Target, the gammaproteobacterial UPF0102 protein SAMN04488120_10392: MIRGAQAEDAALALLQRRGLELVARNFRCRGGELDLVMLDDDVLVIVEVRARTHPGFAGAAESVDARKRARLVAATQMFLLAYPHHAQRAVRFDLVAYDGNRAEWIQAAFDG

Starting binder, a 124-residue nanobody: EVQLVESGGGLVRAGGSLRLSCAASLRTSDDYNYIIGWFRQDPGKEREFVAAISWSISITSYPDSVKGRFTISKDNARNAVYLQMNNLKPEDTAVYYCAVQSFDLKAKTFTLYWGQGTQVTVSS

Predicted complex (target, then binder):
């Protein structure tokens, strides 16, 4: 069973095997945080990592809500103020969801 | 069209306090998120991030160099953002710029607008 920090480590390894480059992890500001910040070619990818322990629930992919989305956008904006050499990149928001030990990588998990 | 009007810079002794103000005219639109913040710049160096606050929600960010000494706040009724700077040190001497960052929610790209800057000088 994968939890918190283990899920982030596993997600990072998965994404690196898929060719993404790590920029930052666990970026924090007051009221918001980013789990993983990655590069996919020229695209800055904000990766949320979720883990679940209940097989009977809907998959972790369905758990991103509007309030979480607003906080992720604001935290990304704060990140780009702190690291302005990334500010010209397009941004994508991905989800890596663990259902038990199986990972599901959902690219562009919330567009709009 | 984002318009920024800065005030509050000046000369202060080390250990003192100063409050910077930025009046910001933002377009109301569901297509953009706005963050208002402050940067500072020594001659010959790049601008350094100092503080930021999201316009619509209570999210703030500070680098370690000013955390605990500087506080950013907003007043939506006055369309203003403030930087309260306490326990000032000579190394805080710089030109301070108000900035507005807009994020286009559809294109997922950023635009950054700058004020003209205000000098803060901290003497020993």
């Amino acid at each position: 069973m994968i939890r918190g920090a283990q899920a982030e480590d596993a997600a990072l390894a998965l994404l690196q095997r898929r060719g993404l480059e790590l920029v930052a992890r666990n970026f924090r500001c007051r009221g918001g945080e980013l789990d993983l910040v990655m590069l996919d070619d020229d695209v800055l990818v904000i990766v949320e990592v979720r883990a679940r322990t209940h097989p009977g629930f809907a998959g972790a992919a369905e758990s991103v809500d509007a309030r979480k989305r607003a906080r992720l956008v604001a935290a990304t904006q704060m990140f780009l103020l702190a690291y302005p050499h990334h500010a010209q990149r397009a941004v994508r928001f991905d989800l890596v969801a663990y259902d038990g030990n199986r990972a599901e990588w959902i690219q562009a998990a919330f567009d709009g | 069209e984002v318009q920024l009007v800065e005030s509050g810079g000046g000369l202060v002794r080390a250990g003192g306090s100063l409050r910077l103000s930025c009046a910001a005219s933002l377009r109301t639109s569901d297509d953009y998120n706005y963050i208002i913040g402050w940067f500072r710049q020594d001659p010959g160096k790049e601008r350094e991030f100092v503080a930021a606050i999201s316009w619509s929600i209570s999210i703030t960010s500070y680098p370690d160099s000013v955390k605990g000494r500087f506080t950013i706040s907003k007043d939506n009724a006055r369309n203003a953002v403030y930087l309260q700077m306490n326990n000032l040190k000579p190394e805080d001497t710089a030109v301070y710029y108000c900035a507005v960052q807009s994020f286009d929610l559809k294109a997922k790209t950023f635009t950054l607008y700058w004020g003209q800057g205000t000098q803060v000088t901290v003497s020993s």

The site centred on a target helix carrying Gln77, Met78 and Leu81, flanked by the Arg30 loop and the Val91 strand. Numbering is sequential along each chain and follows no antibody scheme. All structures and binding effects here, however plausible, were computed rather than measured.

## Round 1

Binder isoleucine 59 was changed to threonine and phenylalanine 110 to tyrosine. Ile59 had touched target Gly31, Arg71, Ala74 and Met78, and Phe110 target Gln77, Leu80 and Val91. The pair made predicted binding far worse and was dropped. No reliable pose emerged; hydroxyls may have suited these largely nonpolar contacts poorly.

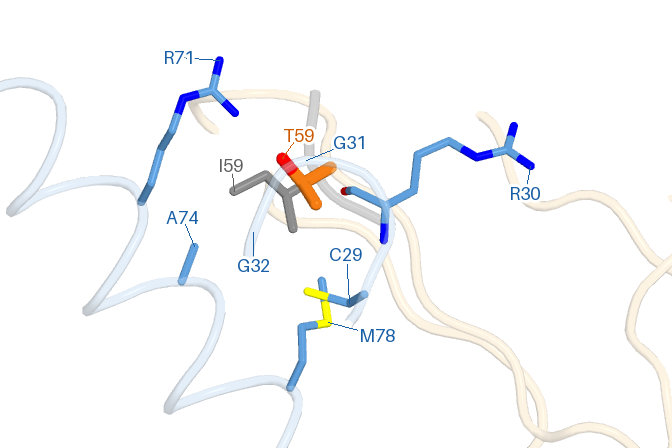
Isoleucine 59 to threonine, overlaid on the earlier pose near target Gly31 and Met78 (old side chain gray, new orange, target blue). Each close-up shows one of several predicted models, with close polar atoms joined by dashes; the description keeps to bonds found in a majority of the models.

## Round 2

Isoleucine 35 went to valine, serine 58 to aspartate and lysine 108 to methionine. Ile35 had rested on target Gln77, Met78 and Leu81; the others only grazed the target. Predicted binding improved, and this became the working design. Val35 kept those contacts and Met108 settled against target Phe93, a nonpolar pairing that may have contributed.

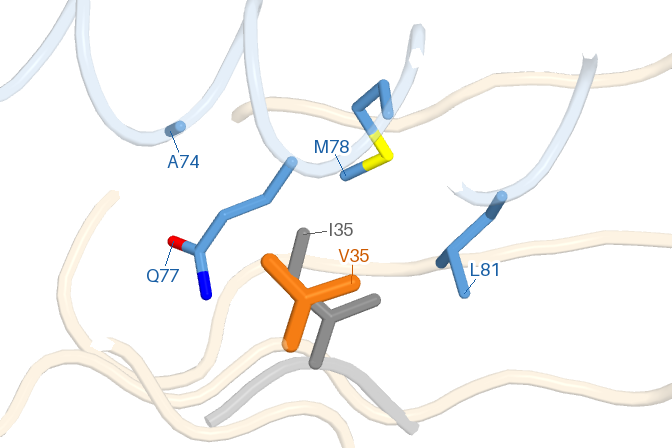
Isoleucine 35 to valine, beside target Gln77, Met78 and Leu81.

## Round 3

In CDR2, isoleucine 59 went to methionine, threonine 60 to isoleucine and serine 61 to arginine. Ile59 and Ser61 had shared target Met78, while Thr60 hydrogen-bonded to target Arg30, backbone to backbone. The variant was predicted to bind about as well as the working design, which stayed. Met59 reached further and Arg61 met target Phe27, Arg28 and Cys29, but contacts lost along the helix perhaps offset this.

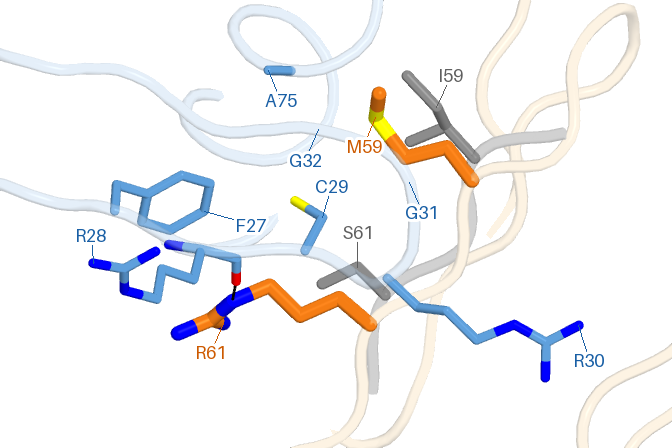
Isoleucine 59 to methionine and serine 61 to arginine, near target Phe27 and Cys29.

## Round 4

Asparagine 33 went to isoleucine and leucine 112 to arginine. Asn33 had contacted target Val73 and Gln77; Leu112 brushed target Leu81. The pair made little predicted difference and was not kept. Ile33 added target Ala70 and Arg112 bonded to target Leu80's backbone, possibly balanced by losses at binder Gln101.

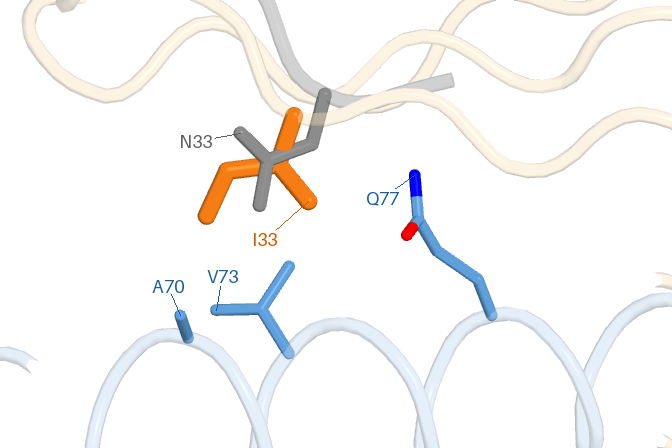
Asparagine 33 to isoleucine, with target Ala70, Val73 and Gln77.

## Round 5

Isoleucine 59 went to methionine and threonine 109 to arginine. Ile59 had lain against target Gly31, Arg71 and Met78; Thr109 had no stable contact. Modelled binding got better, and both were carried forward. Met59 added target Cys29, Gly32, Ala74 and Ala75, while Arg109 found no lasting partner. The longer, flexible methionine probably filled the space between loop and helix, though it was never tested alone.

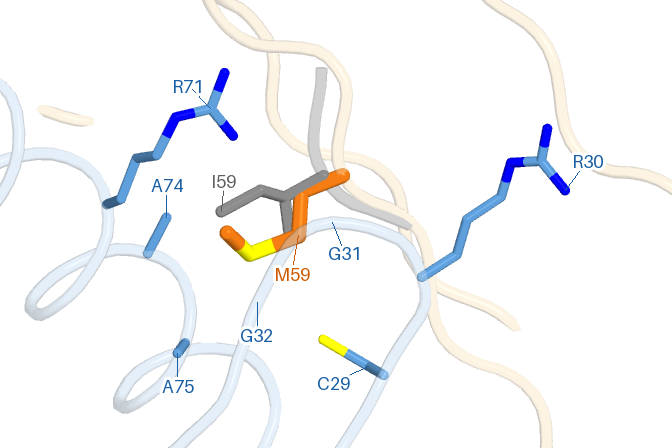
Isoleucine 59 to methionine, among target Cys29, Gly32 and Ala75.

## Round 6

In CDR3, glutamine 101 went to tyrosine and serine 102 to asparagine. Gln101 had contacted target Gln77 and Leu81; Ser102 skimmed the former. The variant was a worse predicted binder and was discarded. Tyr101 added target Leu80, but binder Val35 lost target Leu81, suggesting that the ring disturbed neighbouring packing.

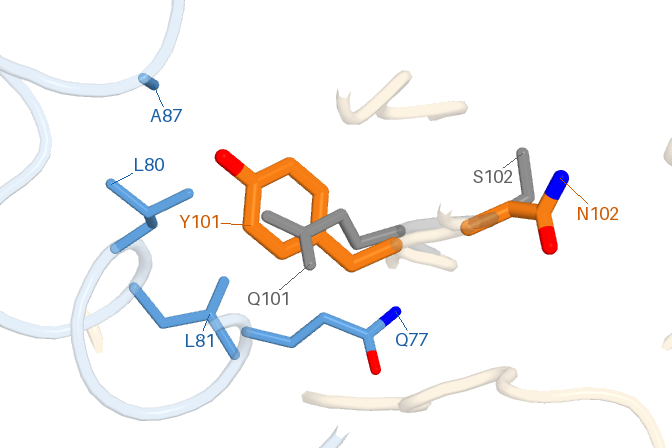
Glutamine 101 to tyrosine and serine 102 to asparagine, near target Gln77 and Leu81.

## Round 7

Threonine 60 went to phenylalanine and leucine 105 to serine. Thr60 had bonded to target Arg30's backbone, and Leu105 grazed target Gly112. The substitutions improved predicted binding and joined the working design. Phe60 kept the bond and also leaned on that arginine, a residue that often pairs well with aromatic rings. Ser105 made no stable contact, but shedding an exposed leucine may also have helped.

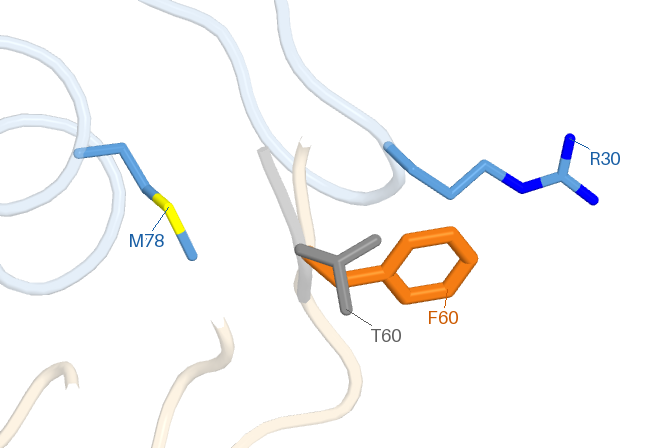
Threonine 60 to phenylalanine, with target Arg30 and Met78.

## Round 8

Isoleucine 57 went to arginine, methionine 59 to tyrosine and phenylalanine 110 to tyrosine. Ile57 had touched target Ala70 and Arg71, Met59 bridged loop and helix, and Phe110 bridged helix and strand. Computed binding fell sharply, and all were rejected. Each position lost contacts. Charge repulsion from target Arg71 and poorly fitting tyrosines were plausible causes.

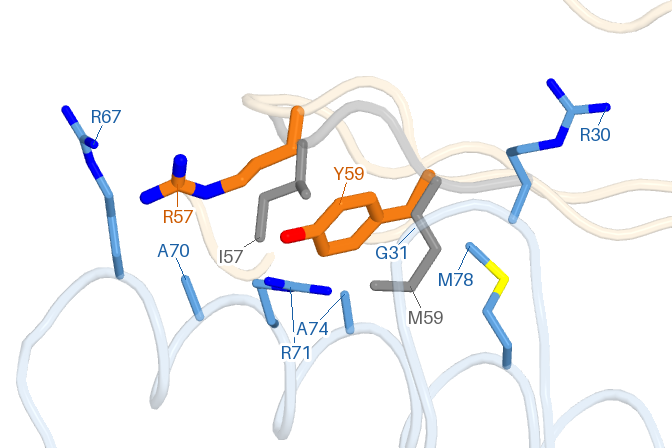
Methionine 59 to tyrosine and isoleucine 57 to arginine, near target Ala70 and Arg71.

## Round 9

Valine 35 went to leucine and isoleucine 53 to proline. Val35 had sat on target Gln77, Met78 and Leu81; Ile53 scarcely reached that methionine. The variant was predicted to bind worse and was set aside. Leu35 kept the same partners, but binder Ile57 lost target Ala70 and Arg71, perhaps because proline reshaped CDR2.

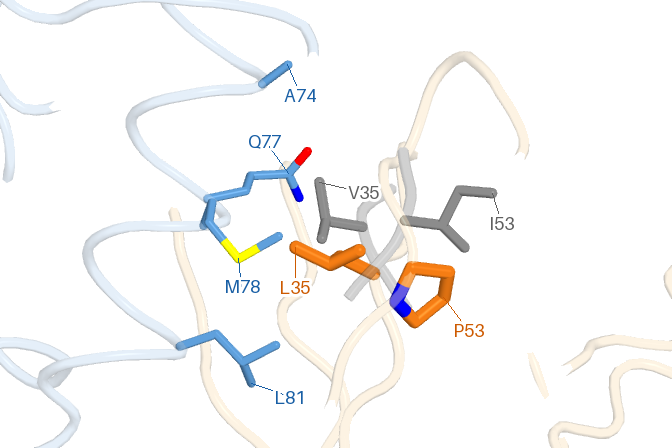
Valine 35 to leucine and isoleucine 53 to proline, near target Met78 and Leu81.

## Round 10

Serine 54 went to threonine and serine 61 to arginine. Both serines had lightly touched target Met78. The pair weakened predicted binding and was dropped. Arg61 again reached target Phe27, Arg28 and Cys29, while CDR1 lost contacts with target Val73 and Leu81, possibly a poor trade.

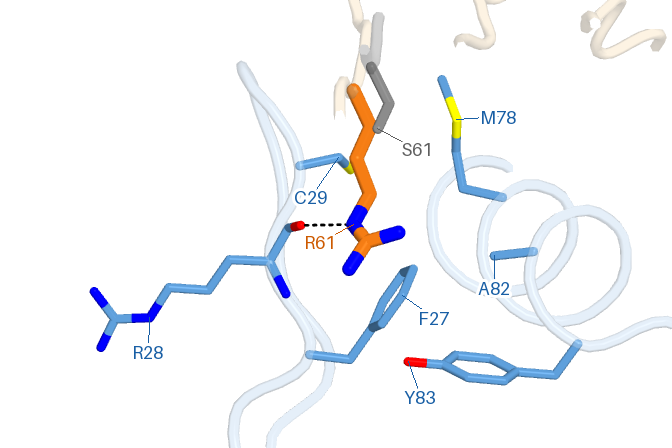
Serine 61 to arginine, with target Phe27, Arg28 and Cys29.

## Round 11

In CDR1, asparagine 33 went to histidine and tyrosine 34 to glycine. Asn33 had touched target Val73 and made a backbone hydrogen bond to target Gln77, which Tyr34 grazed. Modelled binding got worse, so the working design stood. His33 held neither contact, and glycine may have loosened the loop.

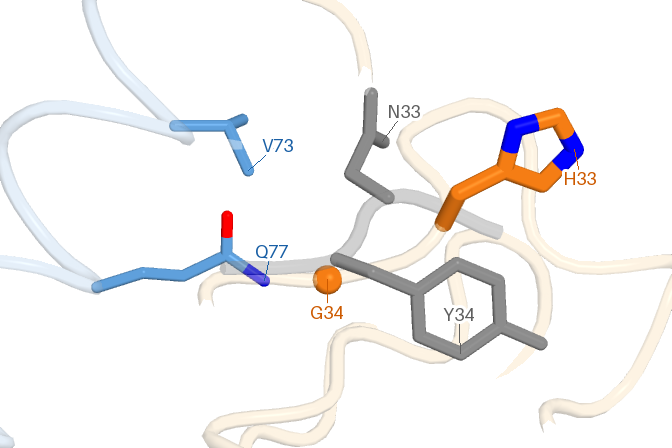
Asparagine 33 to histidine and tyrosine 34 to glycine, near target Val73 and Gln77.

## Round 12

Glutamine 101 and phenylalanine 103 both went to asparagine. Gln101 had contacted target Gln77, Leu80 and Leu81, and Phe103 target Val73. The variant roughly matched the working design in predicted binding and was not adopted. Asn101 lost target Leu80 but gained a possibly compensating hydrogen bond to target Gln77. Asn103 still reached target Val73.

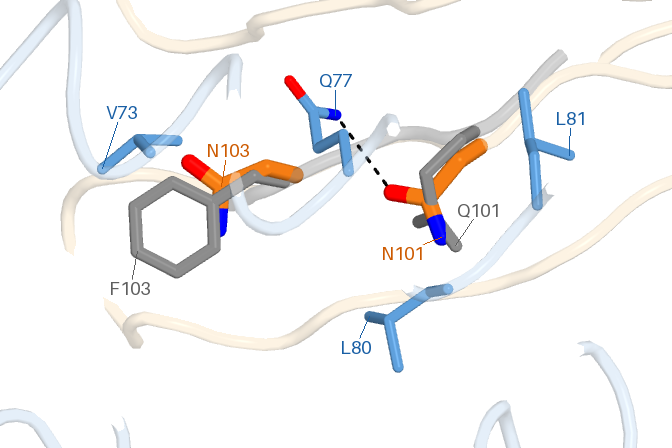
Glutamine 101 and phenylalanine 103 to asparagine, near target Val73 and Gln77.

## Round 13

Serine 54 went to alanine, phenylalanine 60 to threonine and phenylalanine 110 to isoleucine. Ser54 had skimmed the helix, Phe60 lay on target Arg30, and Phe110 spanned helix and strand. These left predicted binding about level and were not retained. Ile110 touched only target Leu80 and Ala87, but a new salt bridge from binder Asp58 to target Arg30 may have offset the lost packing.

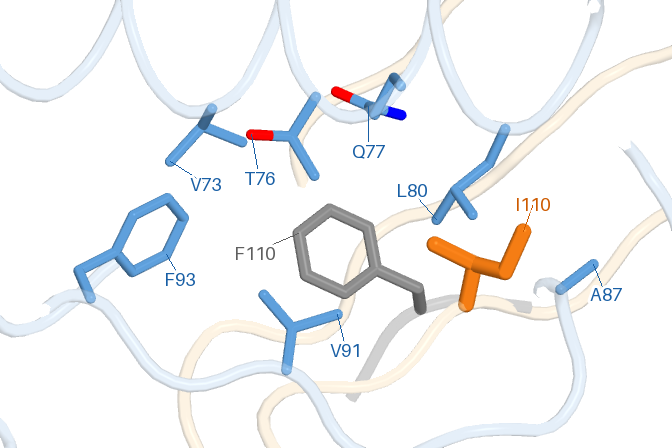
Phenylalanine 110 to isoleucine, among target Leu80, Ala87 and Val91.

## Round 14

Tyrosine 34 went to arginine, isoleucine 57 to leucine and phenylalanine 60 to leucine. On the target, the old residues had respectively brushed Gln77, touched Ala70 and Arg71, and held Arg30. Predicted binding became far worse, and none was kept. Leu60 preserved its contacts, but Leu57 lost target Ala70 and binder Met59 lost target Cys29 and Gly32, suggesting a shifted fit.

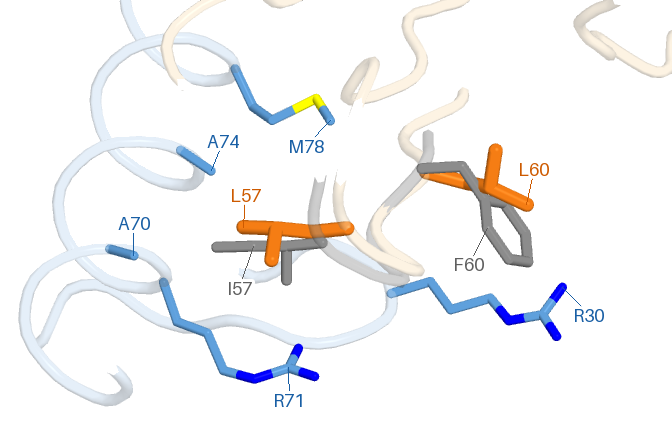
Phenylalanine 60 and isoleucine 57 to leucine, near target Arg30, Ala70 and Arg71.

## Round 15

Tyrosine 34 went to serine, serine 54 to tyrosine and methionine 108 to lysine. The first two had grazed the helix, while Met108 rested on target Phe93. The variant was a far worse predicted binder and was discarded. With no dependable pose, crowding by binder Tyr54 was only one possible explanation.

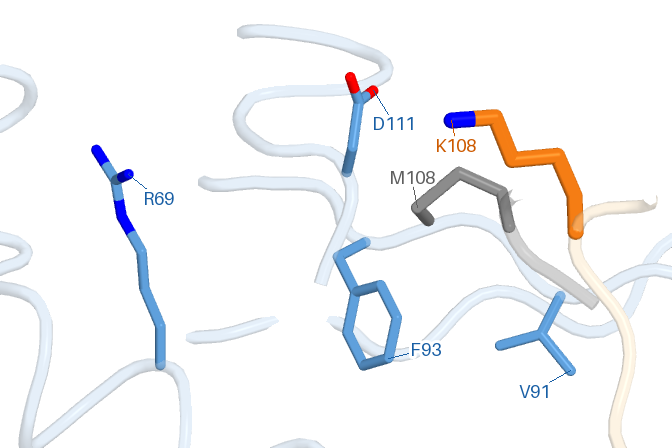
Methionine 108 to lysine, with target Val91 and Phe93.

## Round 16

Methionine 59 went to isoleucine, phenylalanine 60 to threonine and glutamine 101 to alanine. Met59 and Phe60 had engaged the target loop, and Gln101 the helix. The substitutions lowered predicted binding and were rejected. Ile59 reached less of the target, Thr60 kept only its backbone bond, and Ala101 lost target Leu80, so reduced packing was the likely cause.

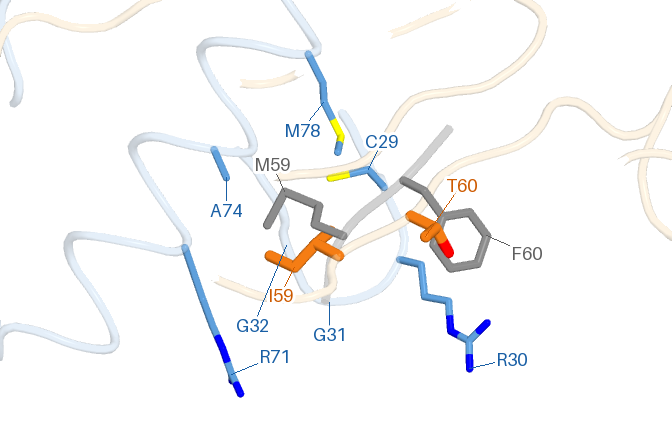
Methionine 59 to isoleucine and phenylalanine 60 to threonine, near target Arg30 and Gly31.

## Round 17

Tyrosine 34 went to threonine and phenylalanine 110 to methionine. Tyr34 had brushed target Gln77; Phe110 touched target Thr76, Gln77, Leu80, Val91 and Phe93. Computed binding declined, leaving the working design unchanged. Met110 lost target Phe93 but gained a backbone bond with target Arg89, so the contacts did not clearly explain the result.

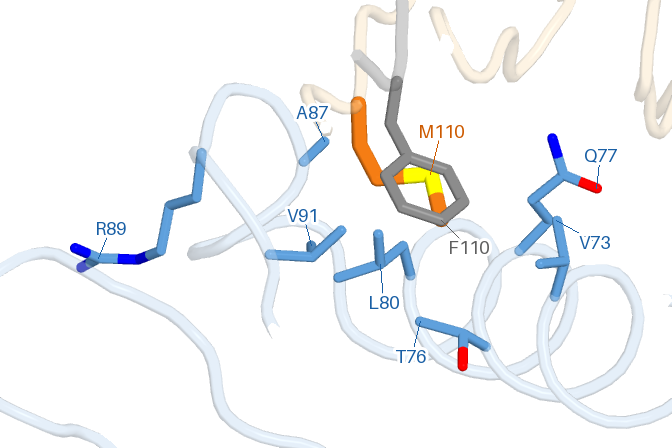
Phenylalanine 110 to methionine, among target Leu80, Arg89 and Val91.

## Round 18

Tyrosine 34 went to alanine and serine 61 to arginine. Tyr34 had skimmed target Gln77, and Ser61 target Cys29 and Met78. The variant was predicted to bind worse and was dropped. Arg61 made the same contacts as before, while binder Asn33 lost target Val73 and binder Met59 lost target Gly32. Either substitution could have unsettled the loops.

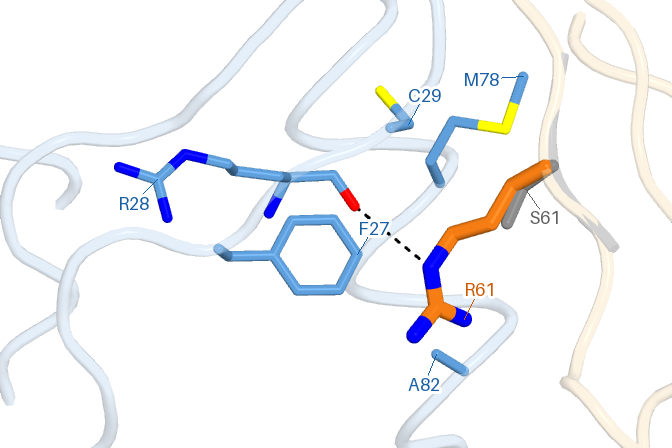
Serine 61 to arginine, beside target Phe27, Arg28 and Cys29.

## What the predictions favored

The best design overall came from round 7: EVQLVESGGGLVRAGGSLRLSCAASLRTSDDYNYVIGWFRQDPGKEREFVAAISWSIDMFSYPDSVKGRFTISKDNARNAVYLQMNNLKPEDTAVYYCAVQSFDSKAMRFTLYWGQGTQVTVSS

It was predicted to bind far better than the start, with a confidently modelled interface. Its new residues were Val35, Asp58, Met59, Phe60, Ser105, Met108 and Arg109.

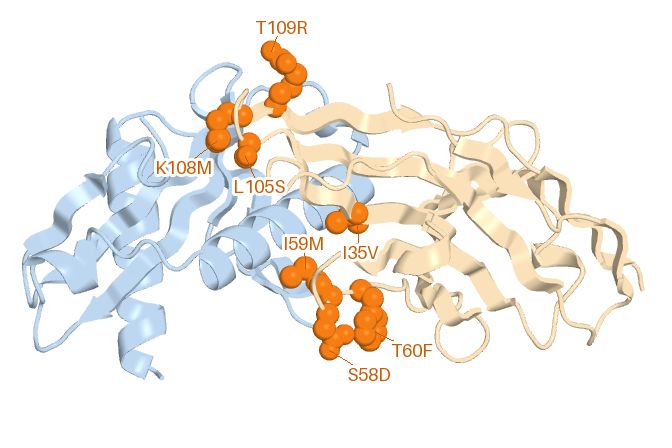
The final complex, with the target pale blue, the binder pale orange and side chains that differ from the start as orange spheres.

The predictions favored nonpolar cover along the target helix, supplied by binder Val35, Phe39, Ala52 and Ile57, with backbone hydrogen bonds from binder Asn33 and Gln101 to target Gln77. At the target loop, they favored a long, flexible methionine at binder position 59 and a backbone bond from position 60, where phenylalanine added packing. Toward target Val91 and Phe93, they favored hydrophobic side chains such as binder Met108 and Phe110. Binder Phe103 appeared more replaceable.

Substitutions always came in groups, so the cautions are inferences. The predictions argued against tyrosine at binder position 110, added bulk at 54 or 101, proline at 53, and arginine at 61, whose extra contacts never accompanied an improvement. They also favored keeping binder Ile57 and Tyr34. That tyrosine hardly met the target, yet every variant replacing it fared worse, suggesting that it supported the binding loops.